# Fitting a minibinder to a dehydrogenase domain

A glutamate stands out on this target, carrying a negative charge beside a largely nonpolar patch of helix and strand. The target is a D-isomer specific 2-hydroxyacid dehydrogenase catalytic domain-containing protein from Bacteria candidate phyla, possibly a single domain of it.

Target sequence: MARYKVIVSDYDYADLEIEREILQRIGAELIPTQCKTEEEVIRVAEDADAILNQYAPISREVIASLKGCKAIGRYGIGVDTIDVKAATERGIAVVNVPSYCKDEVSDHTLIR

Starting binder, 68 residues: ESELIERLRELLRVARGGPSDEDRRRILARAVELLIAAYDEGDDEILRALYRAARRRPYGGSFHIYIN

Folding the sequences together gives this model.
């Protein structure tokens, strides 16, 4: 049995082998899905330890349904699909990786 | 410093370089890997460091992270 479960709510790549290879390091099973609605995300992600997300809505209702989620990562620039306030209230880290960092790199990338 | 903090610093350094789509996928997956490990190990130092980084924004509250 896998130690962790990571749900991919939706994605535009041919495969997810990059993510699978990396997450296997901690014994995580990567489960790809292609959700379009809040209800679909709730159905597949309720018991996830983390979510990788592109466009599917990770709304307050979705976040409220999560039982043990620790992190939500977004593939795109910004986090508009994700209710960051709701995630913060639940202690869920929200992470994204923008395409370029031109003006604010030192302030936002410093991990003290 | 914990080994997890050093791994996160290196990840953020790579992110500053304007990575390709493949690199962005690696960085995101690595960040999620580190976050799961930090929560599971109960490493309060890592979690507090992430929280402090998140609080540099004016929104306050618990925490979230942007990797630029």
């Amino acid at each position: 049995m896998a130690r962790y479960k990571v749900i991919v709510s939706d994605y535009d790549y041919a495969d997810l082998e990059i993510e699978r290879e990396i997450l296997q390091r901690i014994g995580a099973e990567l489960i790809p899905t292609q959700c379009k609605t809040e209800e679909e995300v709730i159905r597949v992600a309720e018991d996830a330890d983390a979510i990788l997300n592109q466009y599917a809505p990770i709304s307050r209702e979705v976040i409220a349904s999560l039982k043990g989620c620790k992190a939500i990562g977004r593939y795109g620039i910004g986090v508009d699909t994700i209710d960051v306030k709701a995630a913060t209230e639940r202690g869920i880290a929200v992470v994204n990786v923008p395409s370029y960092c031109k003006d604010e790199v030192s302030d936002h990338t410093l991990i003290r | 410093e914990s080994e997890l903090i050093e791994r996160l610093r290196e990840l953020l350094r790579v992110a500053r370089g304007g990575p390709s789509d493949e690199d962005r996928r690696r960085i995101l997956a690595r960040a999620v890997e580190l976050l799961i490990a930090a929560y599971d190990e109960g490493d309060d130092e890592i979690l507090r460091a992430l929280y402090r980084a998140a609080r540099r924004r004016p929104y306050g509250g618990s925490f979230h992270i942007y990797i630029n």

That glutamate, target E19, formed a salt bridge with R25 on the binder's second helix, which ran across the site. All structures here were modeled, so every effect on binding is a prediction. Each trial made swaps in the best binder so far, called the template.

## Trial 1: H64T

H64T left the predicted hold on the target about as it was. On the binder's strand, histidine had grazed target V94, whereas threonine made a backbone hydrogen bond with target N96. Threonine suits strands, but the swap was not kept.

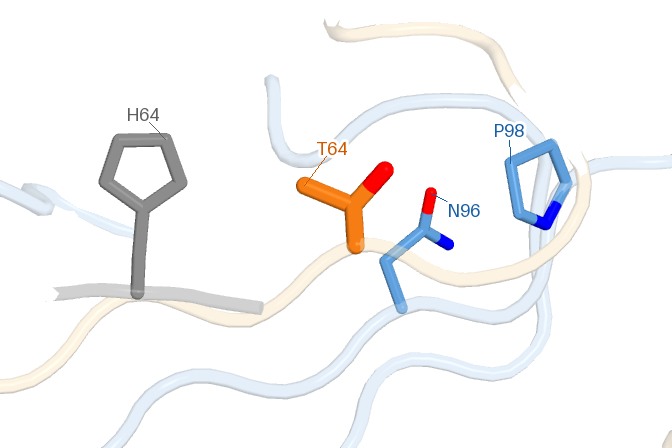
H64T near target N96 and P98, with the old binder overlaid on the new pose (old side chain gray, new orange, target residues blue). Dashes in these pictures mark polar contacts in a single prediction; a bond that most other predictions lack is treated as absent in the text.

## Trial 2: D21E, H64T, I67M

This variant was predicted to be the stronger binder and became the template. Binder T64 again bonded to target N96. Where their predecessors had no steady contact, E21 on the second helix brushed target Y13 and loop residue M67 lay against target A93.

The pose shifted, bringing binder V32 onto target L52 and binder N68 into a hydrogen bond with target T88's backbone. Since H64T alone had been neutral, the longer side chains at 21 and 67 may have contributed.

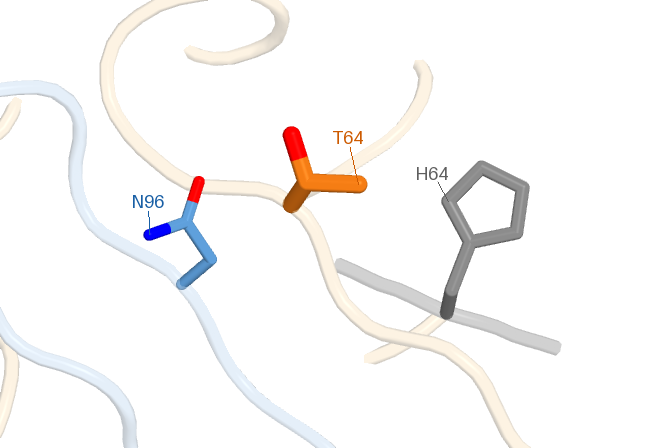
H64T beside target N96, with the old binder overlaid on the new pose.

## Trial 3: S62R

S62R was a predicted gain for binding and was carried forward. Serine, on the binder's fourth helix, had only skimmed target V97 and P98, while arginine reached target C101. Its length or positive charge may have suited this loop.

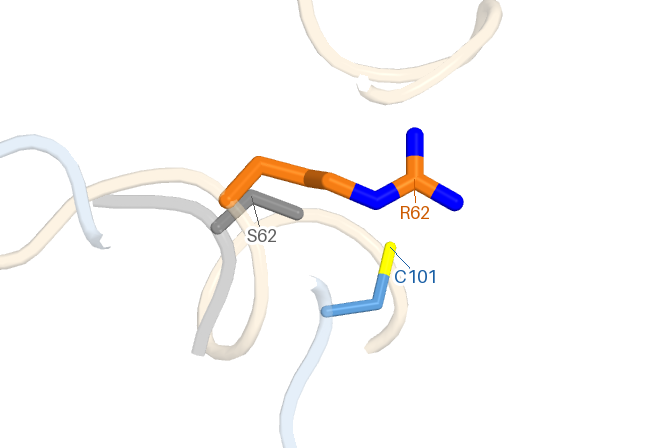
S62R with target C101.

## Trial 4: R24Q, L28V

These second-helix swaps were computed to be unfavorable. Binder Q24 kept target V97 but lost arginine's packing and hydrogen bond with target S99. Leucine at 28 had nestled among target L52, G73, R74, Y75, V95 and V97; valine no longer reached L52, R74 or V95. An underfilled hydrophobic pocket is a plausible cause, though neither swap was tested alone.

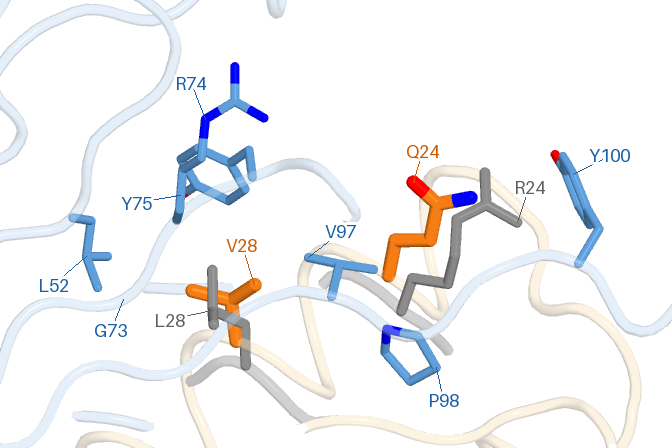
R24Q and L28V among target L52, G73, R74, Y75, V97, P98 and Y100.

## Trial 5: E21R, R25K, R62K

Predicted binding held, and the template stayed. Binder R21 rested on target Y13 despite the charge reversal. Binder K25 preserved the salt bridge to target E19 and the hydrogen bond to target D15's backbone, suggesting that either cation could serve. Binder K62 fell short of target C101.

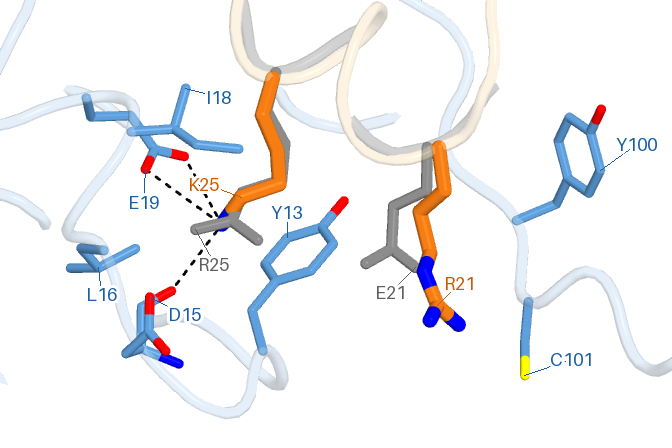
E21R and R25K near target Y13, D15, I18 and E19.

## Trial 6: L35Y, Y39F, R55Q

With these swaps, the modeled complex seemed more loosely bound. Binder F39 still leaned on target K70, and position 55 made no steady contact either way. Tyrosine at 35 kept target A93 but traded A71 for K70, while binder A31 and V32 lost their packing on target V95 and L52. The bulky ring may have propped the helix away from the strands.

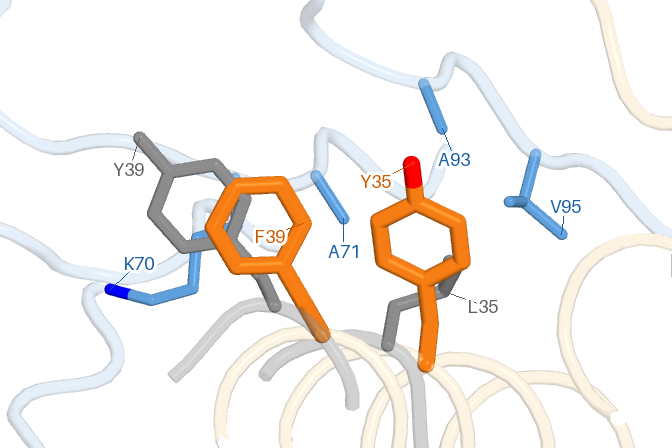
L35Y and Y39F with target K70, A71, A93 and V95.

## Trial 7: R30L, Y39A

This pair left the predicted grip essentially unchanged and was not kept. Binder L30 retained the packing on target I22 while removing a positive charge near target R25. Even alanine at 39 still touched target K70. Opposing effects could have canceled.

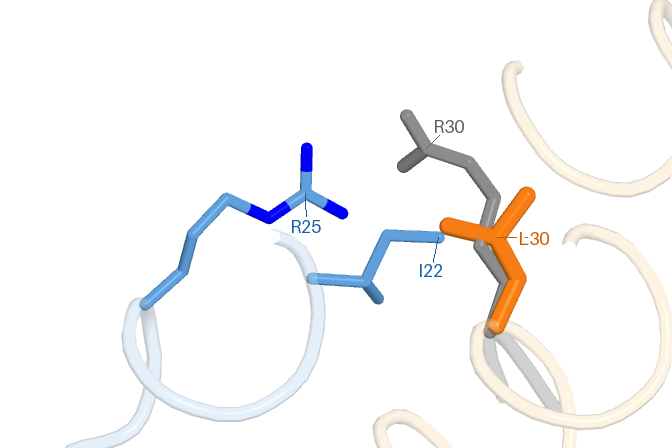
R30L beside target I22 and R25.

## Trial 8: D40S

The D40S variant was computed to be neither stronger nor weaker, so the template stood. Serine gave up the salt bridge to target R3 but kept the hydrogen bond and packing with target Y4. That bridge apparently added little, as is common where water competes for charges.

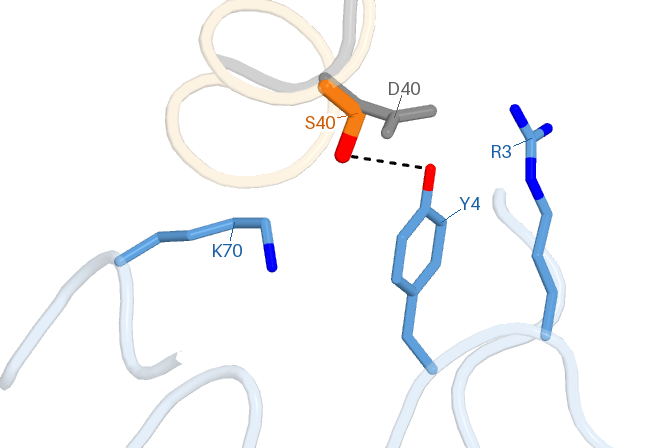
D40S with target R3, Y4 and K70.

## Trial 9: R25K, L35F, I36A

These swaps were a large predicted loss for binding. The variant could not be placed reliably on the target, so its contacts are unknown. R25K had been tolerated in trial 5, which casts suspicion on the others. Phenylalanine may have crowded target A71 and A93, and alanine would hardly fill the space isoleucine had occupied among target Y4, I26 and A50.

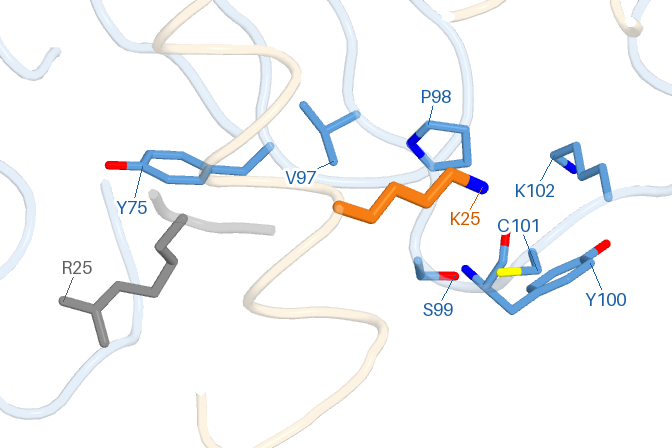
R25K, with the variant overlaid on the earlier pose and target Y75 and V97 through K102 drawn.

## Trial 10: R7K, R57Q, M67I

The predicted effect of this set was unfavorable. Binder K7, on the first helix, no longer placed a like charge near target R25, and position 57 stayed clear of the target. Isoleucine at 67 touched target A93 as methionine had, but the pose shifted. The contacts do not explain the loss.

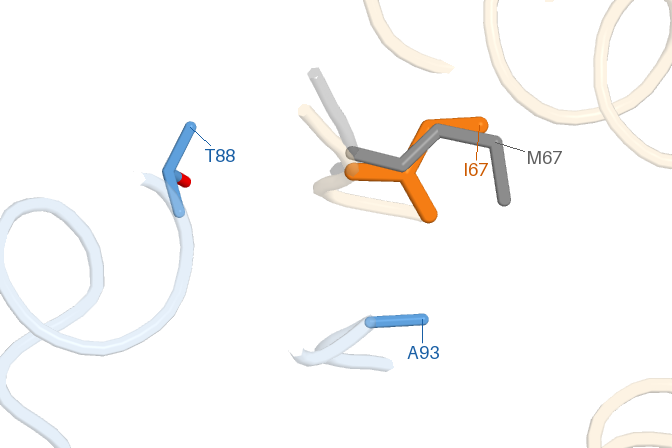
M67I near target T88 and A93.

## Trial 11: E10T, P19R, I27R

Modeled binding worsened. Binder T10 lost glutamate's salt bridge to target R25. In a binder loop, proline at 19 had rested on target C101, whereas arginine merely grazed target S99. Binder R27 still met target V97, but brought a charge to a nonpolar contact. Any of these could have been costly.

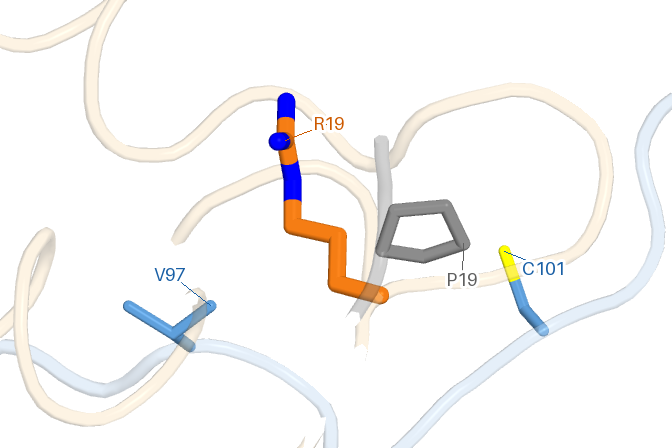
P19R with target V97 and C101.

## Trial 12: R30L, D44R

The modeled complex seemed more tightly bound, and both swaps entered the template. As in trial 7, binder L30 covered target I22 without repelling target R25. Position 44, on the third helix, made no steady contact before or after. Relieved repulsion is a reasonable explanation, though D44R may have acted indirectly. The gain came even though binder R62 left target C101.

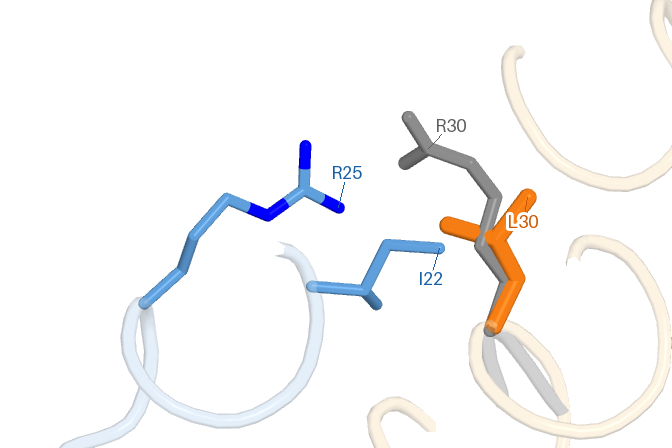
R30L next to target I22 and R25.

## Trial 13: R24S

R24S tightened the predicted hold and was carried forward. Serine kept arginine's contacts with target V97 and Y100 but not S99, and binder E21 now reached target Y100. A small side chain may have let this target loop settle more comfortably. The lost S99 contact therefore looks a weaker explanation for trial 4.

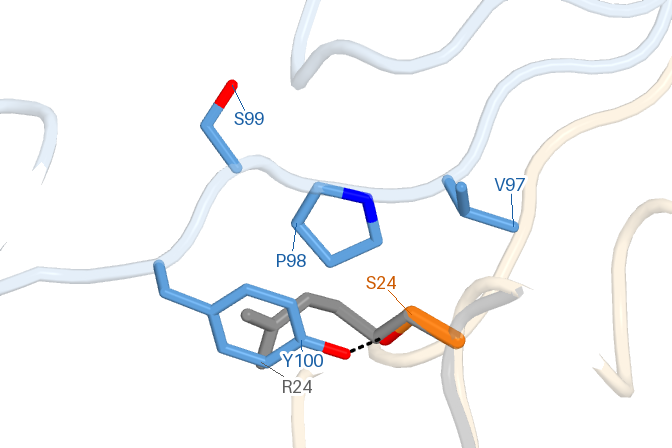
R24S beside target V97, P98, S99 and Y100.

## Trial 14: E6R, G18E, G61R

This variant was predicted to bind more strongly and became the template. Binder positions 6 and 18 had no steady target contact in either form, and R61 only brushed target P98, as glycine had. The contacts offer no explanation, although replacing glycines can stiffen a binder.

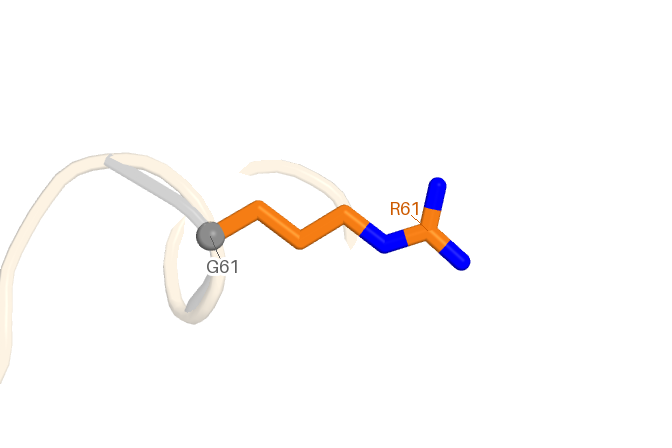
G61R, with no target residue close enough to draw.

## Trial 15: Y39Q

Y39Q was a large loss for predicted binding. Glutamine left target K70 and just grazed target Y4. Binder D40 lost its bonds to target R3 and Y4, and binder S24 lost target V97. Alanine had been tolerated here alongside R30L, so the ring itself may be dispensable. More likely, glutamine gave up nonpolar contact with the lysine's stem and unsettled its neighbors.

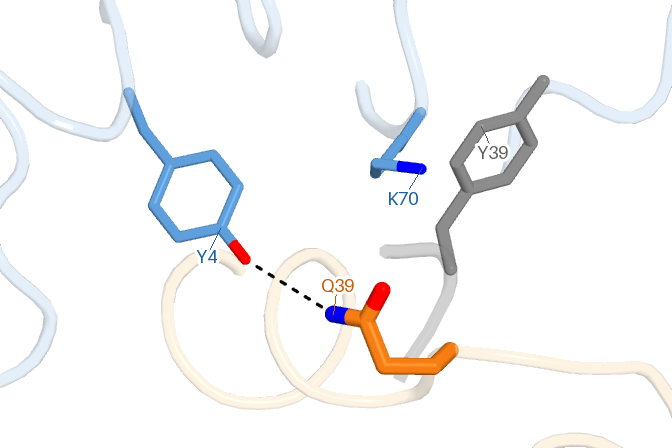
Y39Q with target Y4 and K70.

## Trial 16: R62D

R62D was computed to be strongly unfavorable. Arginine had lightly touched target N96, V97, P98 and Y100, and aspartate brushed only V97 and P98. Such faint contacts hardly account for the drop. With arginine better than serine and lysine tolerated in trial 5, a preference for positive over negative charge is plausible.

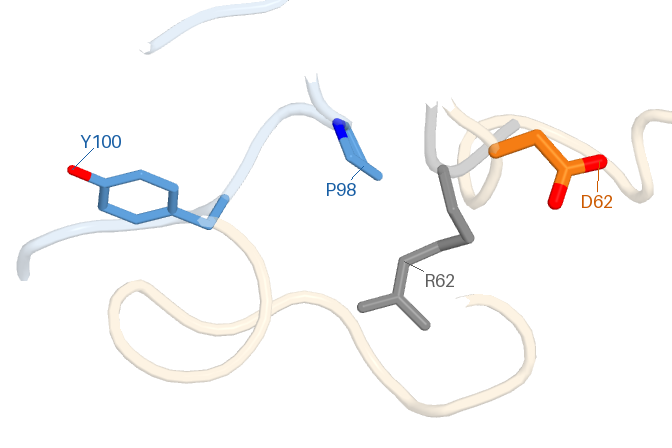
R62D near target P98 and Y100.

## Trial 17: E21Q, V32L, T64N

Predicted binding held steady, and the swaps were not kept. Binder Q21 stayed on target Y13, and L32 spread from target L52 onto A50 and A71. Binder N64 kept the backbone bond to target N96 and added another hydrogen bond to it. Extra contacts brought no evident benefit.

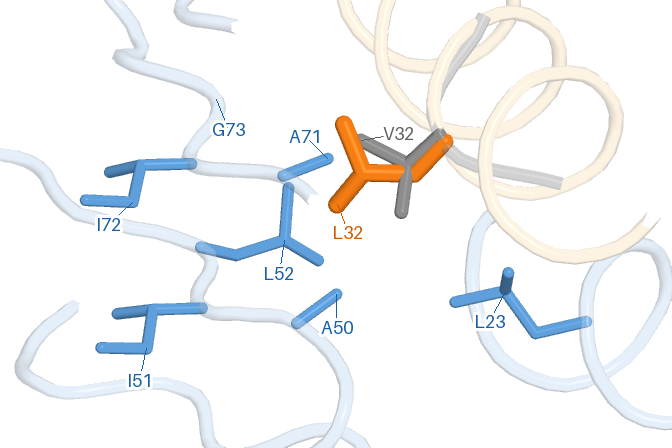
V32L among target L23, A50, L52, A71 and neighboring residues.

## What this target wants

The best design came from trial 14 and was predicted to bind far better than the start, with a confidently modeled interface. It carried E6R, G18E, D21E, R24S, R30L, D44R, G61R, S62R, H64T and I67M.

Final binder: ESELIRRLRELLRVARGEPSEEDSRRILALAVELLIAAYDEGDREILRALYRAARRRPYGRRFTIYMN

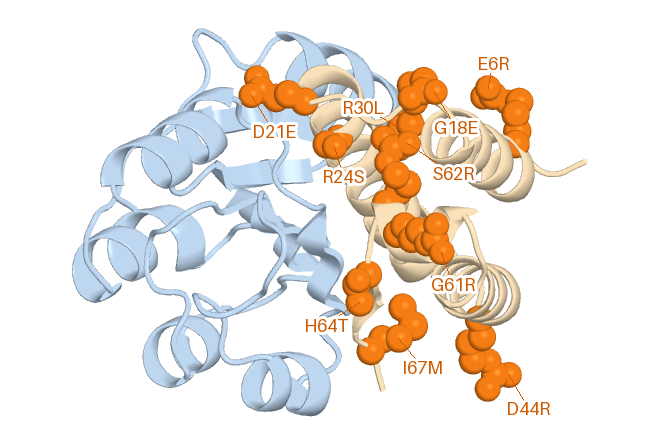
The final complex, with the target pale blue, the binder pale orange and side chains changed from the start as orange spheres.

The predictions favor a helix with an aliphatic face: binder L28 in the pocket by target L52 and Y75, I27 on target V97, L35 over target A71 and A93, and I36 by target Y4 and I26. Variants that shrank 28 or 36, charged 27 or made 35 aromatic fared worse, always with other swaps present.

Around that face, they favor a cation at binder 25 for target E19, acids at binder 10 and 33 for target R25, and leucine rather than arginine at 30. Binder T64 and Y66 pair through their backbones with target N96 and V94, with M67 on target A93.

The clearest single-swap predictions favor a small serine at binder 24, arginine at 62 and keeping tyrosine at 39 against target K70. They weigh heavily against aspartate at 62 and glutamine at 39.